# Mutating a minibinder against a bacterial Aha1-like protein

The target was a bacterial Activator of Hsp90 ATPase homologue 1/2-like C-terminal domain-containing protein, possibly a single domain of it.

Target sequence: MSEIDHELKIDAAPERVFEALTTLEGVTGWHAPTASGSGEVGSEWVFPYADHPEFRWEITESEAPTRVAWRCTGGPGDSVGTTATFTVTPADGRTLVELRHAGWPGTHGNFRKCNTTWGVLLHHLRDYVETGQSATAFE

Starting minibinder, 73 residues: MEELTEEEKKVLSIFSAYQPKKSPEEIAEKLNKAGYKISEKKAKYFLEHEDELYPENEDDIWEILEKIKKNLR

Predicted starting complex, target first:
């Protein structure tokens, strides 16, 4: 099994980053502007996109302010069954965010697209948290 | 058949993730404005083979994305 790994540092408190990752206001601000869901463990995010298949994520873990995990329940290609885990930790006056999107059966096709897309999305997460301005994948 | 360099694949993949609904003409225009030499034919080729052309590992995603965004203002 293969995994996608990204990390970034954000100039904000871990609680602000965690809020962005776990609330509807957050995910509509940095990820999918028409998202639905509650953010509670056991519930499901639905991230629709105009010209792409929607992603659906079951929230499997949420431990404020350090950790949240999503399991893909709907999406293109071999995405279903993969797990995206965000770890949020203090780092010398900033916050370190680590993303691991694991459970991929291989490293071609949708794996590679998701790797690049996560890089862009995490850039938008940082912008959203640091400035309060929306930045989403499909601008 | 077009051949894309590794840099061209990286730049095209990052742009497509950032602005996925753009035509080959618009992709070429915006990337050339940002200082990357990408023809419309190369952009079209990338889109037609997108599932095969994203790099397995990508460094510099944010550096390239920032350069693109800075030059699209």
């Amino acid at each position: 099994m293969s995994e996608i790994d990204h990390e970034l540092k954000i100039d904000a408190a871990p609680e602000r980053v965690f809020e962005a990752l776990t609330t509807l206001e957050g995910v509509t601000g940095w990820h999918a502007p028409t998202a639905s869901g509650s953010g509670e463990v056991g519930s499901e995010w639905v991230f629709p996109y105009a010209d792409h298949p929607e992603f659906r994520w079951e929230i499997t873990e949420s431990e404020a302010p350090t950790r949240v995990a999503w399991r893909c329940t709907g999406g293109p290609g071999d995405s279903v069954g993969t797990t995206a885990t965000f770890t949020v930790t203090p780092a010398d006056g900033r916050t370190l965010v680590e993303l691991r999107h694991a459970g991929w059966p291989g490293t071609h096709g949708n794996f590679r697209k998701c790797n690049t897309t996560w890089g862009v999305l995490l850039h938008h997460l940082r912008d959203y948290v640091e400035t309060g301005q929306s930045a989403t994948a499909f601008e | 058949m077009e051949e894309l360099t590794e840099e061209e694949k990286k730049v095209l993949s990052i742009f497509s993730a950032y602005q996925p609904k753009k035509s080959p003409e618009e992709i070429a225009e915006k990337l050339n404005k940002a200082g990357y030499k990408i023809s419309e034919k190369k952009a079209k080729y990338f889109l037609e083979h997108e599932d095969e052309l994203y790099p397995e590992n990508e460094d510099d995603i944010w550096e390239i994305l920032e350069k693109i965004k800075k030059n699209l203002r």

The site centred on a helical stretch of the target, running from basic Arg112 and Lys113 past Thr116, Gly119 and Val120 to His123 and Asp127. Binder helix 3 and the following loop met the basic end, helix 4 lay along the rest, and an earlier loop reached target Asp51 and Phe138. All structures and binding changes were computed, and none was measured.

## D51E/Y54V

Per the model, D51E/Y54V probably impaired recognition of the target. In binder helix 3, Asp51 had formed a salt bridge with target Lys113 and a backbone hydrogen bond with Gly109; Glu51 kept neither. Loop residue Tyr54 had rested against target Arg112, Lys113 and Thr116, whereas the smaller valine reached only Arg112. Either loss could have mattered, and the starting design remained the incumbent.

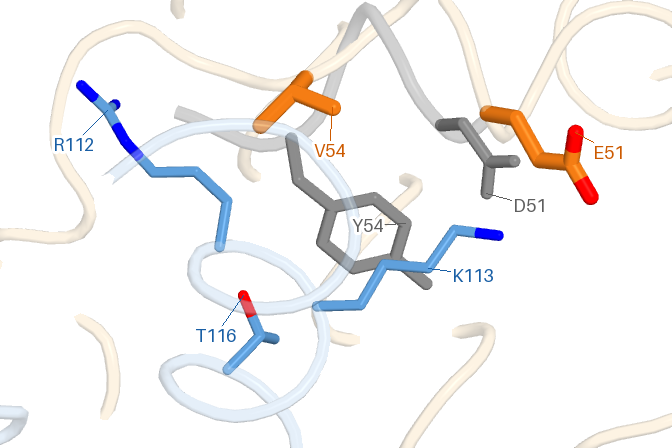
D51E/Y54V near target Arg112, Lys113 and Thr116, with old side chains gray, new ones orange and target residues blue. Here and below, any dashes link polar atoms that lie close in one sampled model; the discussion ignores those that don't recur across predictions.

## K21R/E50L

The K21R/E50L pair severely compromised predicted affinity. Binder Lys21 had touched target Asp51 from a loop, and Glu50 in helix 3 had paired with target Lys113. The variant could not be placed reliably, so loss of that charge pair was only a possible cause.

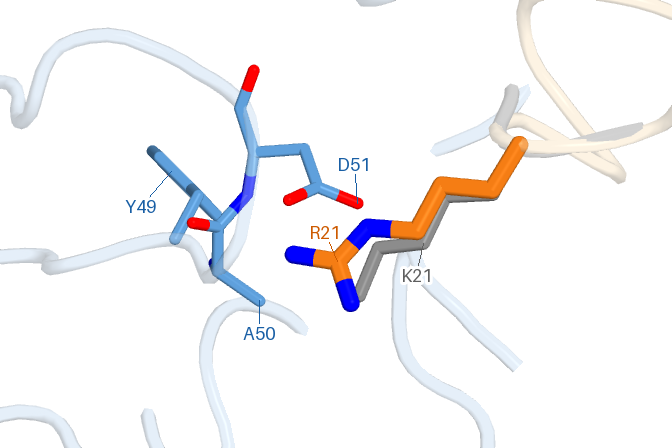
K21R laid onto the incumbent's pose, beside target Tyr49, Ala50 and Asp51.

## E58P/L65M

As far as modelled binding went, E58P/L65M was beneficial. Binder loop residue 58 traded a hydrogen bond to target Thr116 for packing against Asn115, while Met65 in helix 4 kept leucine's contacts with target Val120 and His123. Binder Ala17 and Ile61 now reached Val120, and Glu56 gained a backbone hydrogen bond to Asn115, although Tyr54 lost its own to target Arg112. Proline may have stiffened the loop, or flexible methionine eased packing. The variant became the incumbent.

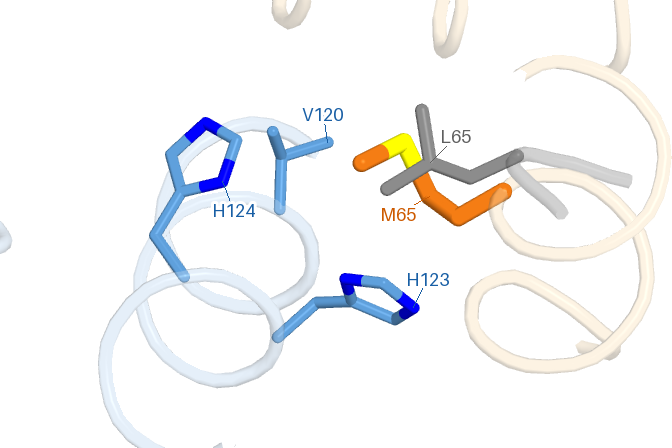
L65M beside target Val120, His123 and His124.

## I61A

Engineered into the incumbent, I61A was predicted to loosen binding greatly. Ile61 in binder helix 4 had covered target Gly119 and Val120; alanine made no lasting contact, and binder Glu56 lost its hydrogen bond to target Thr107. Because glycine has no side chain, this patch probably needed the binder to supply the nonpolar bulk.

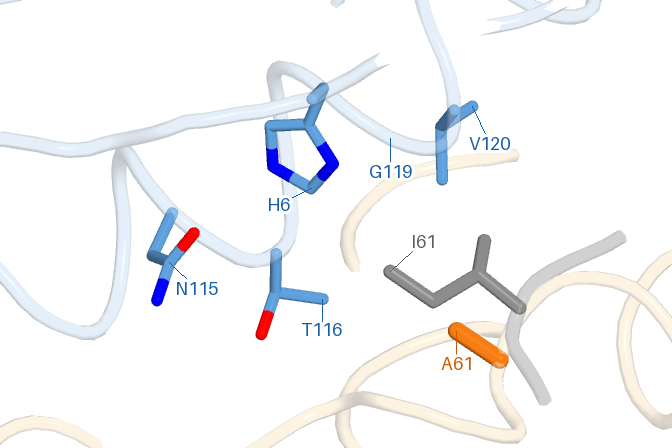
I61A near target Thr116, Gly119 and Val120.

## I14S/P58Q

The computed binding outlook for I14S/P58Q was strongly negative. Ile14 in binder helix 1 had only grazed target Thr116 and Val120, and Pro58 had leaned on target Asn115. No trustworthy complex emerged. Serine may have weakened the binder's own packing, or glutamine relaxed the loop.

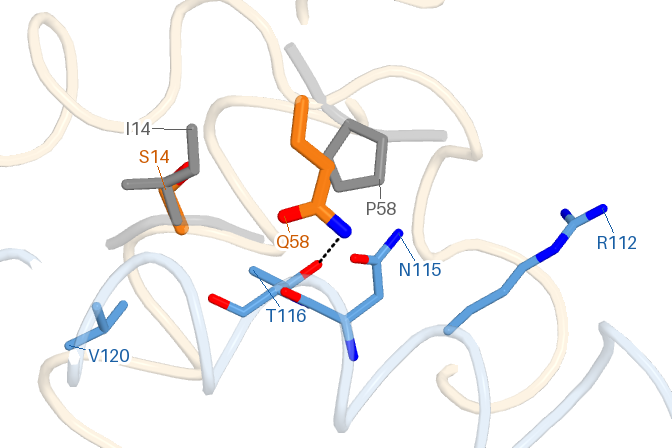
I14S/P58Q with target Arg112, Asn115, Thr116 and Val120.

## K21N

Per the model, K21N probably left recognition intact. The binder loop exchanged packing against target Asp51 for a hydrogen bond to the backbone of target Ala50, suggesting that its positive charge here was dispensable. The mutation was not carried forward.

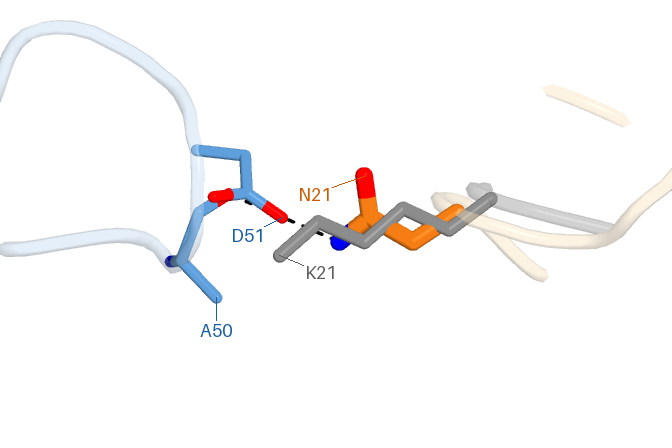
K21N beside target Ala50 and Asp51.

## Q19R/K21A

The Q19R/K21A mutations sharply reduced expected affinity. Binder loop residue Gln19 had lacked a stable partner, whereas arginine lay against target Phe138 and Glu139; Ala21 still touched target Asp51. However, the binder shifted, and its Glu56 lost hold of target Thr107. The new contacts may have come at the expense of the overall fit.

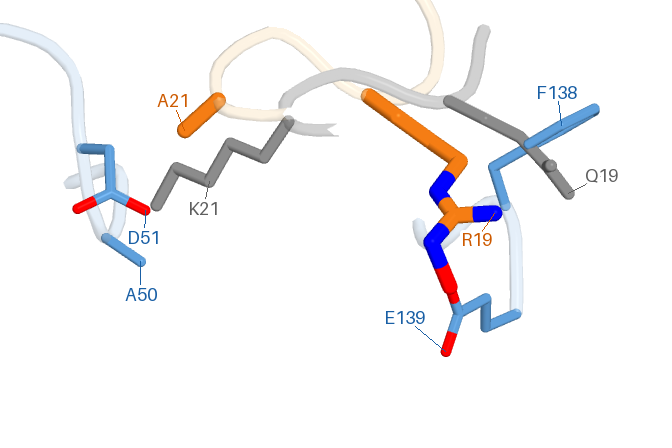
Q19R/K21A with target Ala50, Asp51, Phe138 and Glu139.

## E56K/E66Q

For predicted binding, E56K/E66Q was detrimental. Binder loop residue Glu56 had hydrogen-bonded to target Thr107 and formed a salt bridge with Arg112. Lysine lost both interactions and put a positive charge against that arginine. In helix 4, Gln66 gave up glutamate's hydrogen bond and packing with target His123. Either repulsion or the lost contacts could have been responsible.

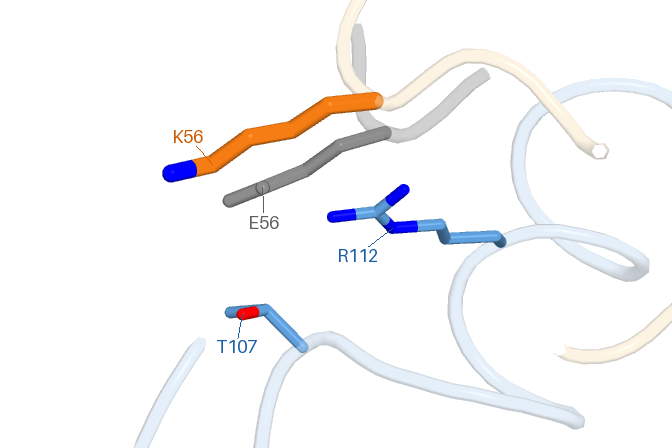
E56K beside target Thr107 and Arg112.

## P55Y/M65E

Introduced into the incumbent, P55Y/M65E greatly loosened modelled binding. Binder loop residue Pro55 had only brushed target Arg112 and Thr116, while Met65 had covered target Val120 and His123. With no dependable pose to inspect, an altered loop and a charge beside nonpolar Val120 both remained plausible causes.

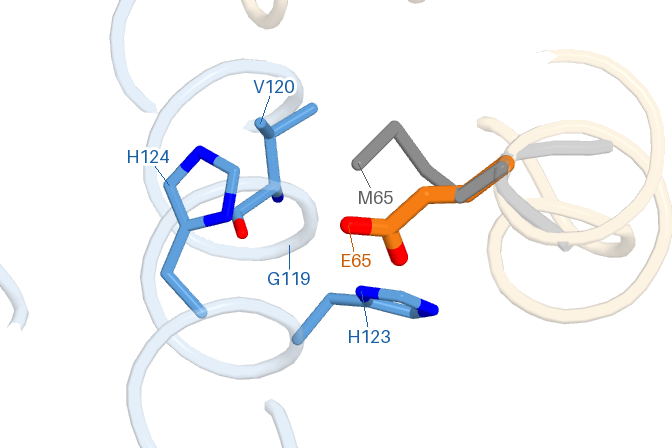
M65E laid onto the incumbent's pose, near target Gly119, Val120, His123 and His124.

## K21L/K69L

The predicted binding outlook for K21L/K69L was very poor. Binder Leu21 touched target His52 as well as Asp51. In helix 4, Leu69 kept contact with target His123 and reached Val120, but forfeited lysine's salt bridge to Asp127. Binder Ile61 also came off target Gly119 and Val120, so the added hydrophobic contacts apparently failed to offset a disturbed helix 4.

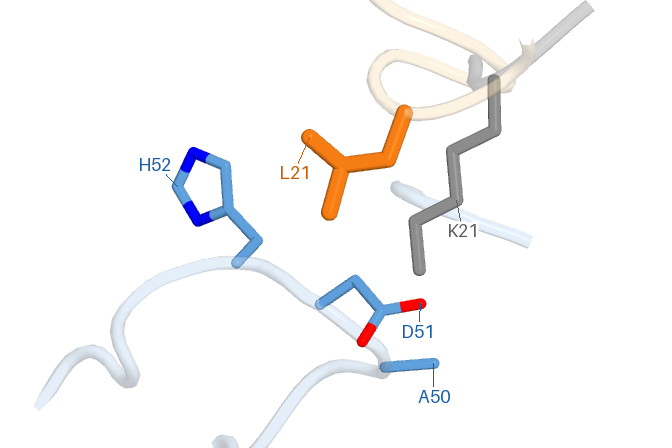
K21L beside target Ala50, Asp51 and His52.

## K21N/E56N

According to the model, K21N/E56N probably preserved recognition. Binder Asn21 scarcely met target Asp51. Asn56 kept the backbone hydrogen bond to target Asn115 but lost glutamate's contacts with Thr107 and Arg112. Those contacts therefore seemed dispensable, which pointed to charge reversal or E66Q as the trouble in E56K/E66Q. The incumbent was unchanged.

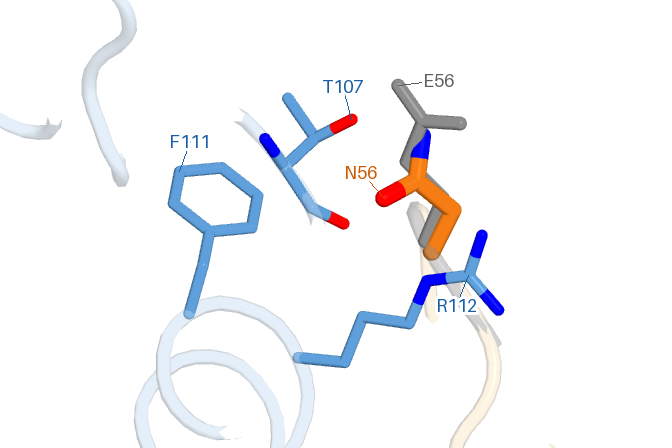
E56N near target Thr107, Phe111 and Arg112.

## Y18M

The Y18M mutation boosted predicted affinity. In binder helix 1, tyrosine had contacted target Val120 and His124; methionine retained Val120, and binder Lys21 gained a backbone hydrogen bond to target Asp51. A slimmer, flexible side chain may have let the neighbouring loop settle. This variant became the incumbent.

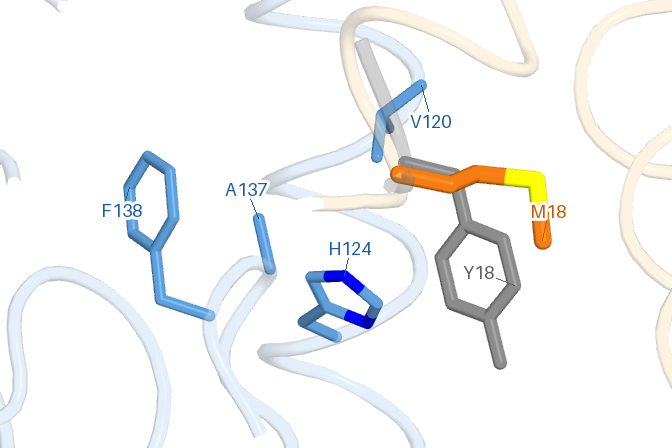
Y18M with target Val120, His124, Ala137 and Phe138.

## D51E/P55D

As far as computed binding went, D51E/P55D was highly detrimental. Binder Asp51 had paired with target Lys113, and Pro55 had sat at the edge of the interface. The variant had no reliable placement. D51E had now appeared in two weaker variants, but never alone, and losing proline's backbone constraint could also have hurt.

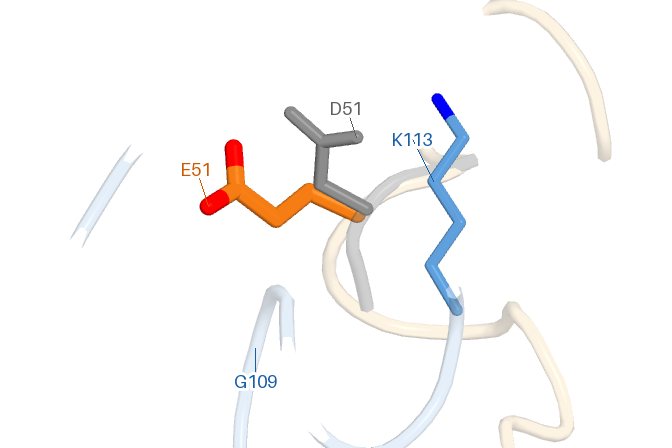
D51E laid onto the incumbent's pose, beside target Gly109 and Lys113.

## K41E/W62F

Engineered into the incumbent, K41E/W62F was predicted to tighten binding. Position 41 in binder helix 3 had no persistent target contact before or after. In helix 4, Trp62 had touched target Leu8 and His123 and hydrogen-bonded to the Gly119 backbone. Phenylalanine lost that bond but nestled against Leu8, Gly119, Leu122 and His123. The smaller ring plausibly fitted better, although a contribution from K41E could not be excluded. Both mutations were carried forward.

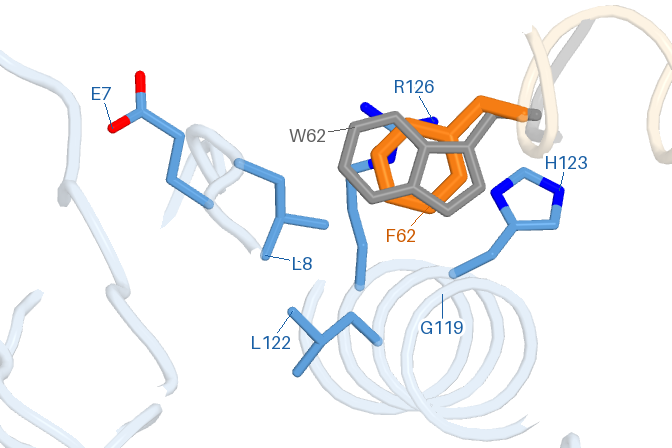
W62F among target Leu8, Gly119, Leu122 and His123.

## M65E

Per the model, M65E alone probably impaired recognition. Binder Glu65 replaced methionine's packing against target Val120 and His123 with hydrogen bonds to His123 and His124. Meanwhile, binder Phe62 left target Leu8 and Leu122, and Glu66 lost its bond to His123. The new polar contacts apparently did not repay the lost nonpolar packing.

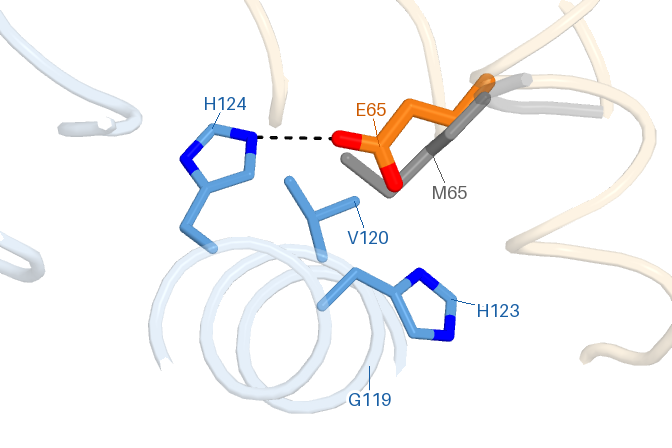
M65E beside target Gly119, Val120, His123 and His124.

## F62R/M65E

The F62R/M65E pair severely compromised modelled affinity. Binder Arg62 abandoned target Leu8, Gly119 and Leu122, bonding instead to the His123 backbone and Asp127, close to the like charge of Arg126. Glu65 engaged target His124, and binder Met18 came off target Val120. Since this fared worse than M65E alone, replacing the aromatic ring with a charge probably added to the damage.

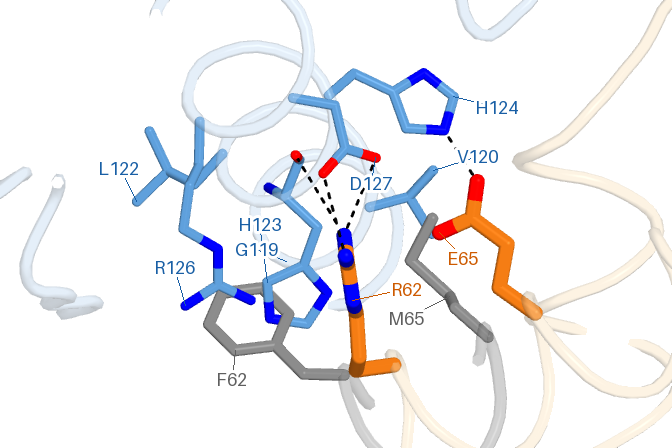
F62R/M65E near target Leu122, His123, His124, Arg126 and Asp127.

## K22L/P55W

For expected binding, K22L/P55W was strongly detrimental. Binder loop position 22 had no stable target partner as either residue. Trp55 gained a backbone hydrogen bond to target Thr116, which proline had only skimmed, but binder Glu56 lost its bond to target Thr107 and Phe62 left target Leu122. These changes did not clearly explain so large a drop; altered loop shape was one possibility.

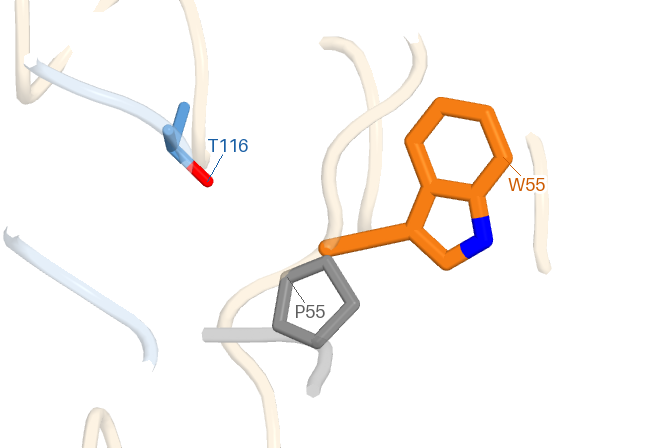
P55W beside target Thr116.

## The final design and what the target favored

The best design carried Y18M/K41E/E58P/W62F/L65M. It was predicted to bind far better than the start, with a confidently modelled interface.

Final sequence: MEELTEEEKKVLSIFSAMQPKKSPEEIAEKLNKAGYKISEEKAKYFLEHEDELYPENPDDIFEIMEKIKKNLR

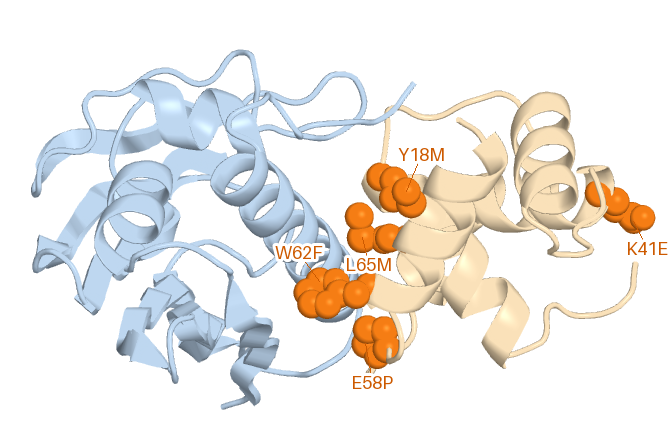
The final complex, with the target pale blue, the binder pale orange and side chains that differ from the start as orange spheres.

The predictions favored a nonpolar face on binder helix 4: a bulky aliphatic residue at 61 over target Gly119 and Val120, phenylalanine at 62 against Leu8 and Leu122, and methionine at 65 across Val120 and His123. From helix 1, methionine at 18 suited the Val120 patch better than tyrosine.

Around this core, the favored designs kept complementary charges, with binder Glu50 and Asp51 toward the basic end and Lys69 opposite target Asp127. They also kept binder Tyr54, Glu66 and prolines at 55 and 58, although all this evidence came from paired mutations. Binder positions 21 and 56 tolerated asparagine.

The predictions argued against shrinking binder residue 61 or putting charge at 62 or 65, even where it brought new hydrogen bonds. More tentatively, they disfavored replacing the loop prolines at 55 and 58 or setting a positive charge beside target Arg112.